Reading the interface between a minibinder and a CdiI immunity protein

The starting design is an 89-residue minibinder that lays its strands and loops against a mostly helical site on a CdiI immunity protein domain-containing protein from Microbacterium hydrocarbonoxydans. All structures and binding effects here are computed predictions, not measurements.

Target: MLRALVTWDGDPAQLTRELLSSPPFVRSGLVVLRLQDIDAAIRRFVSGRASAEDLADWAECVHTVEDIDLDDAARDLIAQALFELSTPELFGSMEDISTSLLRRISSS

Starting design: MKVFVQKGKGAVKFSFLDENGKKVRIAGAFVSSSGELYFGAANVSEEEYDELLELLQEAKVTAEKLSKSNNTVVDVDSLEELVKYLFKQ

Structure prediction before any mutation:
């Protein structure tokens, strides 16, 4: 379930509800969110396979789940990406946010 | 004022709620591992923006203090009380 949420293999809200109803201690540290997962989620939006609202919802769900660890090599960029994607109204359009993040990911 | 506070993974978001529970103003901050603060807000007054940013900077909020997930609604009388809530968690 953690891997499915991270890779967006299903409905993020449903996966999150299922995760929160499961024993938490078994899953801690088992799944690491990496820049490639952020990149893939953004490209789903850019290619038209997901709406801006879908991407924001995914980011919010991933941001909320405590048991998802962040890749130490890019922890700040990953965490900032989740913050920006989950609250696009603070920063502008999802298109602009996505363009900026893809550039930042490619140069990291 | 009623505020839905969401924190975790180095970020905190404040959703200011009207009497029907609708989000009418939003602010948020991310703090990097080096302590750099990134702040944004929507539909807030300039005075609210400046006060909240100043309070967060004065409190020296760290990524560690924002790392543990905690989402709750609080009812506070001021932005100062709202920021003080962060340190009670």
């Amino acid at each position: 379930m953690l891997r499915a949420l991270v890779t967006w293999d299903g409905d993020p809200a449903q996966l999150t509800r299922e995760l929160l109803s499961s024993p938490p201690f078994v899953r801690s540290g088992l799944v690491v969110l990496r820049l490639q997962d952020i990149d893939a989620a953004i490209r789903r939006f850019v290619s038209g396979r997901a709406s801006a609202e879908d991407l924001a919802d995914w980011a919010e769900c991933v941001h909320t789940v405590e048991d998802i660890d962040l890749d130490d090599a890019a922890r700040d960029l990953i965490a900032q990406a989740l913050f920006e994607l989950s609250t696009p109204e603070l920063f502008g359009s999802m298109e602009d946010i996505s363009t900026s993040l893809l550039r930042r990911i490619s140069s990291s | 004022m009623k505020v839905f506070v969401q924190k975790g993974k180095g970020a905190v978001k404040f959703s200011f709620l009207d009497e029907n529970g609708k989000k009418v103003r939003i602010a948020g901050a991310f703090v990097s591992s080096s302590g750099e603060l990134y702040f944004g807000a929507a539909n807030v007054s300039e005075e609210e923006y400046d006060e909240l940013l100043e309070l967060l900077q004065e409190a020296k909020v760290t990524a560690e203090k924002l790392s543990k997930s905690n989402n709750t609604v609080v009812d506070v009388d001021s932005l100062e009380e709202l920021v003080k809530y962060l340190f009670k968690q």

Binder K9 reaches the target backbone around H63, while binder K13 forms a salt bridge with target E60. Binder A11, K13 and F30 gather around target F83, and binder S33 hydrogen-bonds to target D76.

Each variant is compared with the parent sequence, the best design so far. Mutations always name binder residues, and the residues they touch belong to the target.

The first variant is Q6R/K9A/A41M. Q6 hydrogen-bonds to E60, and A41 grazes L90. K9 hydrogen-bonds to the backbone of target H63 and V65 and lies against H63 and L70. How is this variant predicted to fare?

Result: It fares worse. R6 makes a salt bridge with E60 and M41 stays peripheral, but A9 cannot reach the backbone. Losing the lysine's hydrogen bonds probably outweighs the new charge pair.

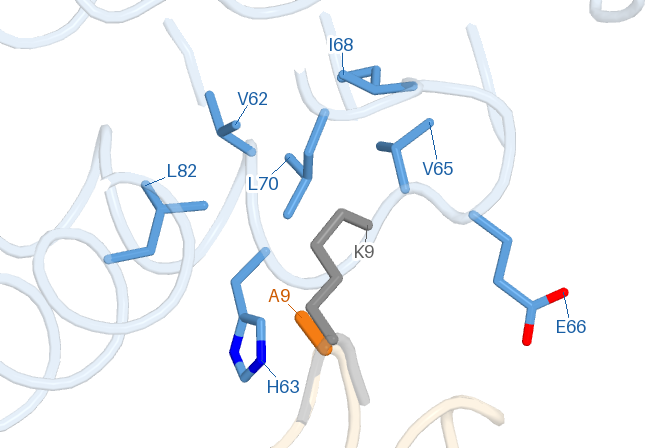
K9A near target H63, V65 and L70, with the old side chain gray, the new one orange and target residues blue. Each close-up shows one of several predicted models, with close polar atoms joined by dashes; some don't hold up in repeat predictions, and the text doesn't count them.

Next comes K13Y/A29E/K68F. Besides pairing with E60, K13 hydrogen-bonds to S86 and rests against F83 and T87. A29 skims F83, and K68 skims E66. In the model, does the complex tighten or loosen?

Result: It loosens greatly. Y13 hydrogen-bonds to target H63 and S86, but a neutral ring cannot replace the salt bridge, a plausible cause. E29 and F68 contribute little contact, and binder G8, F30 and S69 lose interactions.

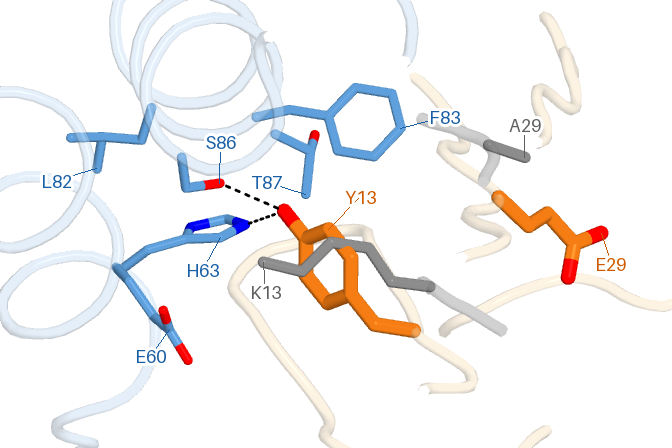
K13Y/A29E, with target E60, H63, F83, S86 and T87.

R25L replaces an arginine in strand 3 that has no lasting contact with the target. Is it predicted to improve on the parent sequence?

Result: Yes, and it is carried forward. L25 settles against T87, E89 and L90, taking over the last two from binder I26. A compact, nonpolar side chain seems to suit this patch better than a flexible, charged one.

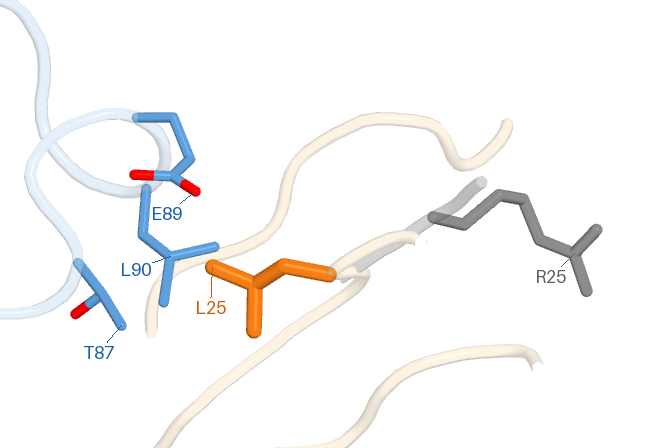
R25L beside target T87, E89 and L90, with the old binder laid onto the new pose.

Consider G8A/S33T/S69N. The backbone of G8 hydrogen-bonds to target H63, S33 bonds to D76 through backbone and side chain, and S69 contacts E66. How does this variant fare in the prediction?

Result: It fares better, and all three mutations are kept. A8 retains the backbone bond, T33 adds nonpolar contact to its bonds with D76, and N69 hydrogen-bonds to the T64 backbone. These small additions may together offset binder Q6 letting go of E60.

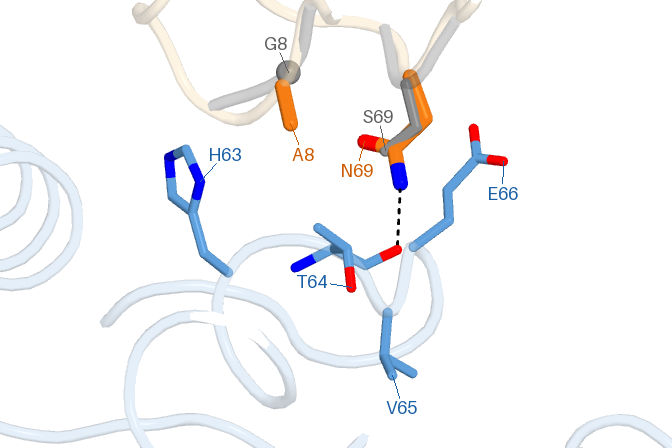
S69N and G8A beside target H63, T64, V65 and E66.

G28M puts a side chain where glycine only brushes F83 and L90. Does the modelled complex tighten or loosen?

Result: It loosens sharply. M28 reaches F83 and T87, but binder A11 and K13 both lose F83, and K13 loses its bond to S86. The methionine apparently crowds out its neighbours, suggesting that glycine lets the sheet sit close.

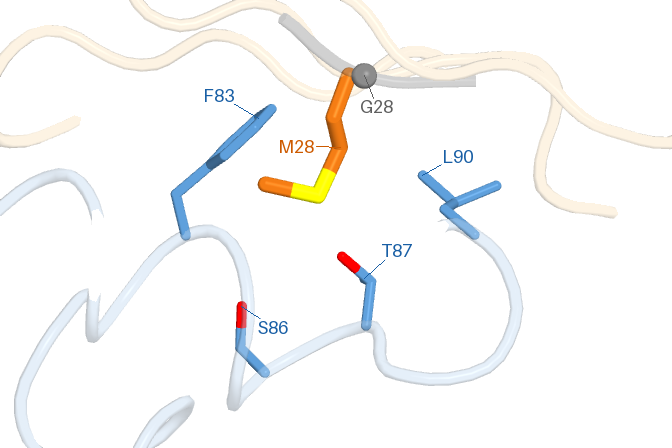
G28M among target F83, S86, T87 and L90.

K9W/L25V/G40W changes the backbone-binding lysine, the leucine against T87, E89 and L90, and a glycine at the fringe of L90 and F91. Is an improvement predicted?

Result: No, a large step backward. V25 keeps the same partners, W40 meets F83, L90 and F91, and W9 spreads across target V62, H63, I68, L70 and L82. Yet the lysine's hydrogen bonds vanish, as does the one from binder A8. As with K9A, nonpolar contact seems a poor substitute, though W40 may share the blame.

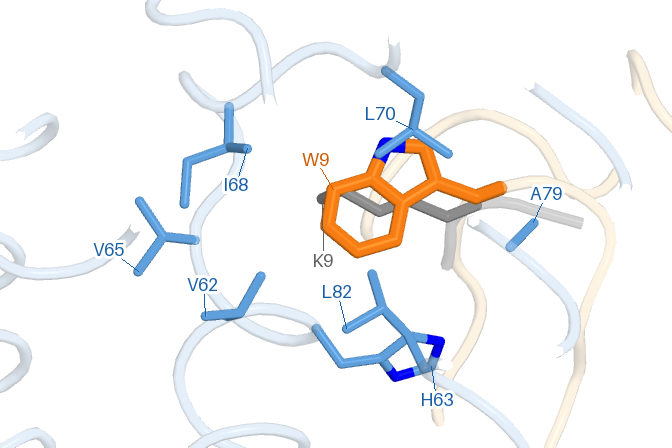
K9W among target V62, H63, V65, I68, L70 and L82.

A8Y enlarges the residue whose backbone bonds to target H63. What does the model expect of it?

Result: It fares far worse. Y8 keeps that bond and adds contact with target H63 and T64, so the contacts do not explain the drop. The ring may be too bulky to sit comfortably there.

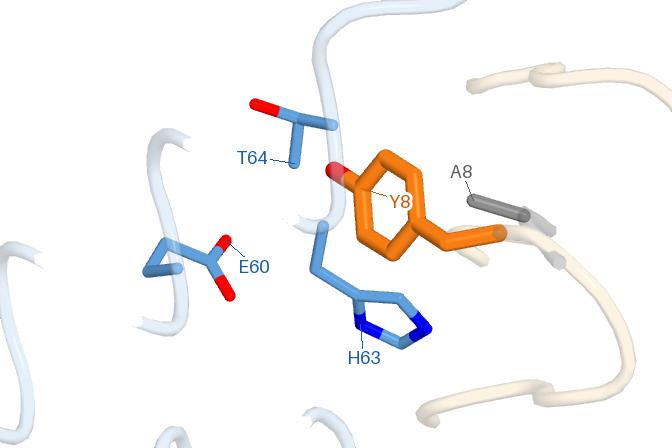
A8Y beside target E60, H63 and T64.

In Y38V/Y49A/A63H, only Y38 starts with a steady partner, Q80. Y49 and A63 sit in the binder's helices. Does the computed complex tighten or loosen?

Result: It tightens, and this becomes the parent sequence. V38 meets F91 instead of Q80, binder H63 hydrogen-bonds to target R75, and A49 stays off the interface. Either the nonpolar pairing or the new bond could be responsible.

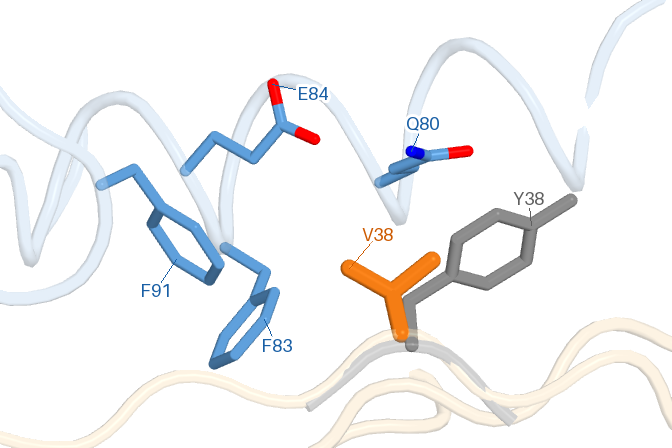
Y38V near target Q80, F83, E84 and F91.

Now take A27I/S32L/A42S. S32 rests against D76, A27 lightly touches L90, and A42 lightly touches E89 and L90. Is this a predicted improvement?

Result: No, a step backward. All three keep the same partners, leaving the cause unclear. One possibility is that leucine suits the charged D76 less well than a small, polar serine does.

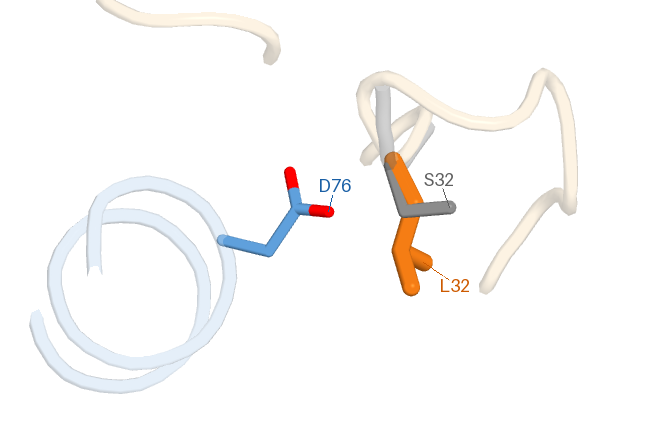
S32L beside target D76.

K2R swaps one positive residue for another in strand 1, with no stable target contact beforehand. How is it expected to fare?

Result: About equally, so the parent sequence stays. R2 also lies clear of the target.

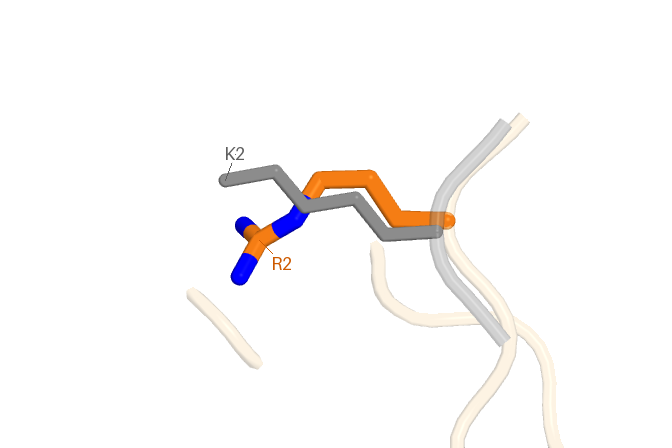
K2R, with no target residue close enough to draw.

K23E reverses the charge of a strand 3 residue that has no regular target partner. Does the modelled complex tighten or loosen?

Result: Neither, and K23 is retained. E23 finds no partner either, which probably explains why its charge matters little.

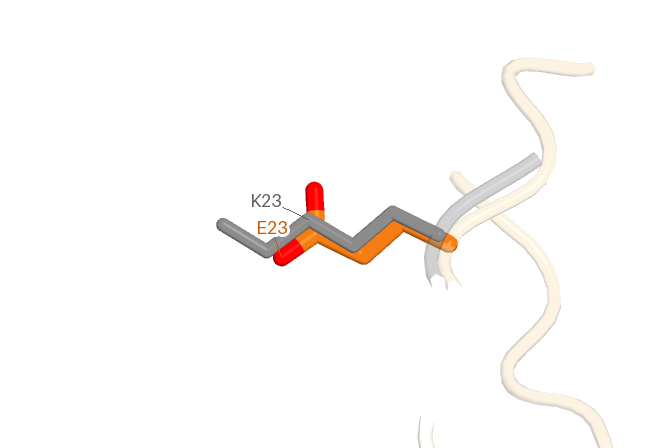
K23E, with no target residue within drawing range.

In K7R/S34E/A42V, K7 starts without a steady contact, S34 grazes D76, and A42 grazes E89 and L90. Does the prediction improve?

Result: No, it is roughly equal, and the mutations are dropped. V42 now leans on L90, while R7 and E34 engage no more than their predecessors. An extra contact at the rim need not bring a net gain.

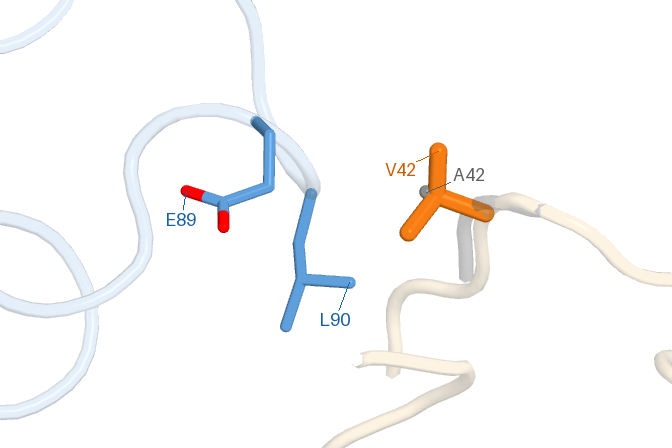
A42V beside target E89 and L90.

G40Y/H63F/N69Q alters the glycine near L90 and F91, the binder histidine bonded to R75, and the asparagine bonded to the T64 backbone. How does it fare in the model?

Result: It fares worse. Y40 meets F83, L90 and F91, F63 lies against R75 and A79, and Q69 touches T64. Both hydrogen bonds are gone, however, and binder V38 and S32 lose their partners. Lost polar contacts and crowding at position 40 are both plausible causes.

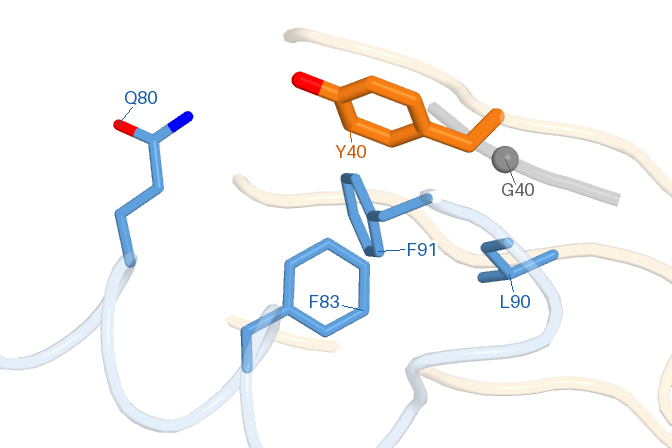
G40Y among target Q80, F83, L90 and F91.

V12A trims a strand 2 residue that is only marginally in contact with F83. Does the predicted complex tighten or loosen?

Result: Neither, so V12 stays. A12 is just as marginal, suggesting that the interface depends little on this side chain.

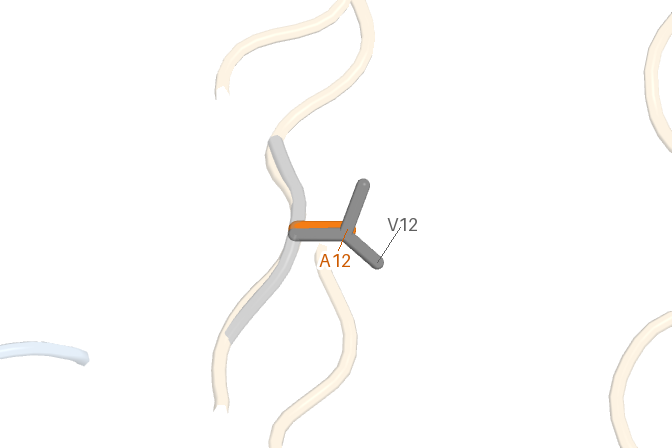
V12A, with no target residue near enough to show.

F30Y adds a hydroxyl to the ring lying across D76, A79, Q80 and F83. Is it expected to beat the parent sequence?

Result: No, it is roughly equal and is not kept. Y30 preserves those contacts and hydrogen-bonds to D76, while binder S32 loses touch with D76. The changes may cancel, and either ring appears to fit.

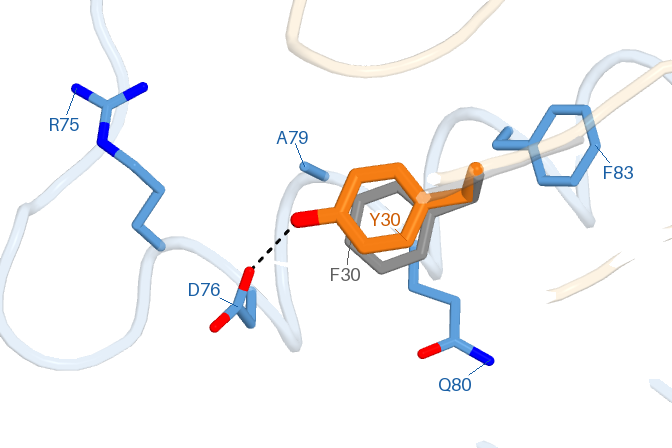
F30Y against target R75, D76, A79, Q80 and F83.

K13P/F39G/A41T replaces the lysine that engages E60, F83, S86 and T87, along with strand 4 residues that skim F91 and L90, respectively. How is it predicted to fare?

Result: It fares far worse. P13 retains only F83, G39 has no steady contact, T41 remains peripheral, and binder V38 loses F91. The salt bridge disappears, as with K13Y, and proline and glycine may also destabilize the strands.

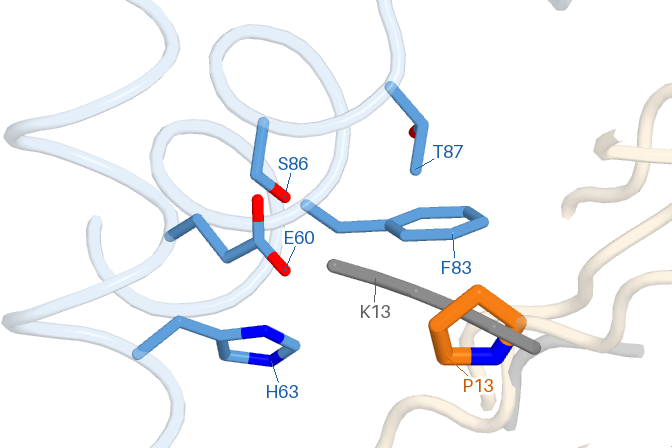
K13P, with target E60, H63, F83, S86 and T87.

Consider A8K/V38S/N69K. A8 touches target H63 and bonds to it through its backbone, V38 rests on F91, and N69 bonds to the T64 backbone. Does the computed complex tighten or loosen?

Result: It loosens. K8 gains a salt bridge with E60 and a bond to T64, S38 bonds to Q80, and K69 touches E66. These apparently fail to repay the loss of the three original interactions and of a bond from binder K9 to the I68 backbone.

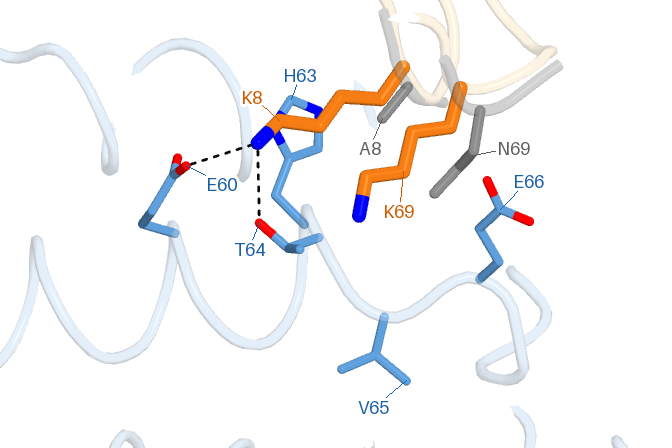
A8K and N69K near target E60, H63, T64, V65 and E66.

A8S/A27Q/S67M changes the alanine against target H63, plus A27 and S67, which brush L90 and R75, respectively. Is an improvement predicted?

Result: No, a step backward. S8 adds a bond to the target H63 backbone, while Q27 and M67 remain marginal. Binder K9 loses its I68 bond, and L25 gives up T87 and E89 as binder I26 moves in. That rearrangement may be the cost.

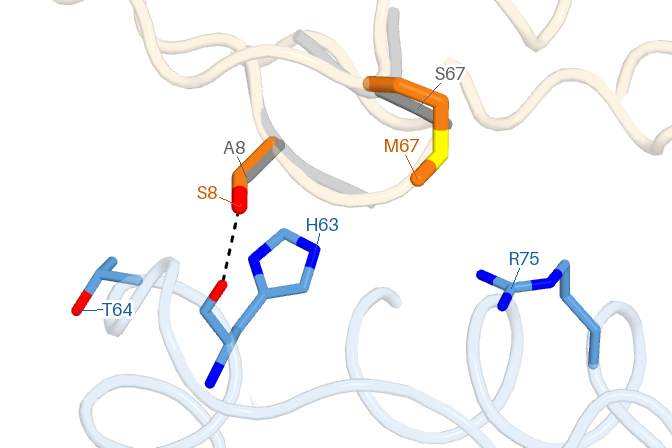
A8S and S67M near target H63, T64 and R75.

Q89N shortens the binder's terminal residue, which has no persistent target contact. How does it fare in the prediction?

Result: About equally, and Q89 stays. N89 likewise remains outside the interface.

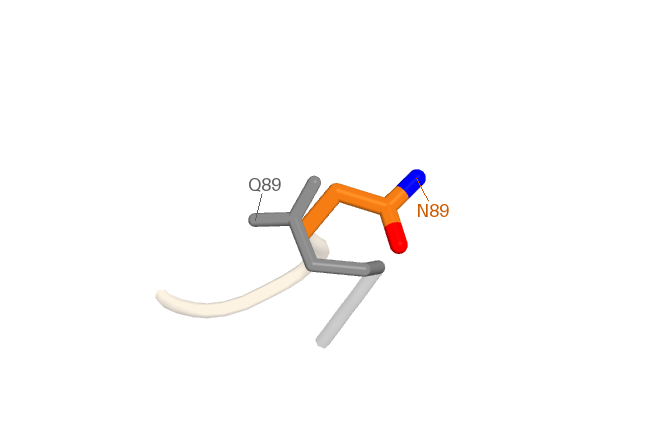
Q89N, with no target residue close enough to draw.

The best design overall is the Y38V/Y49A/A63H variant, which also inherits R25L and G8A/S33T/S69N. It is predicted to be far better than the start, with a confidently modelled interface.

Final design: MKVFVQKAKGAVKFSFLDENGKKVLIAGAFVSTSGELVFGAANVSEEEADELLELLQEAKVTHEKLSKNNNTVVDVDSLEELVKYLFKQ

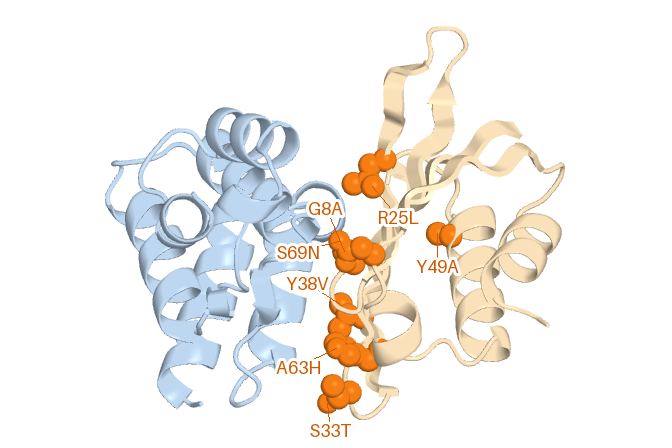
The final complex, with the target pale blue, the binder pale orange and side chains that differ from the start as orange spheres.

Against this target, the predictions favor lysine at binder position 9, bonding to the backbone of target H63, V65 and I68, and at 13, pairing with E60 and bonding to S86. They favor leucine at 25 against T87, E89 and L90, and an aromatic ring at 30 across the helix from D76 to F83. With less certainty, since these were tested in groups, they favor valine at 38 against F91, small polar residues at 32 and 33 beside D76, histidine at binder position 63 for R75, and asparagine at 69 for the T64 backbone.

The predictions also favor keeping binder positions 8 and 28 small, and probably 40 too. They argue against adding bulk where the binder already sits close, and against trading established hydrogen bonds or the K13 salt bridge for a broader nonpolar surface.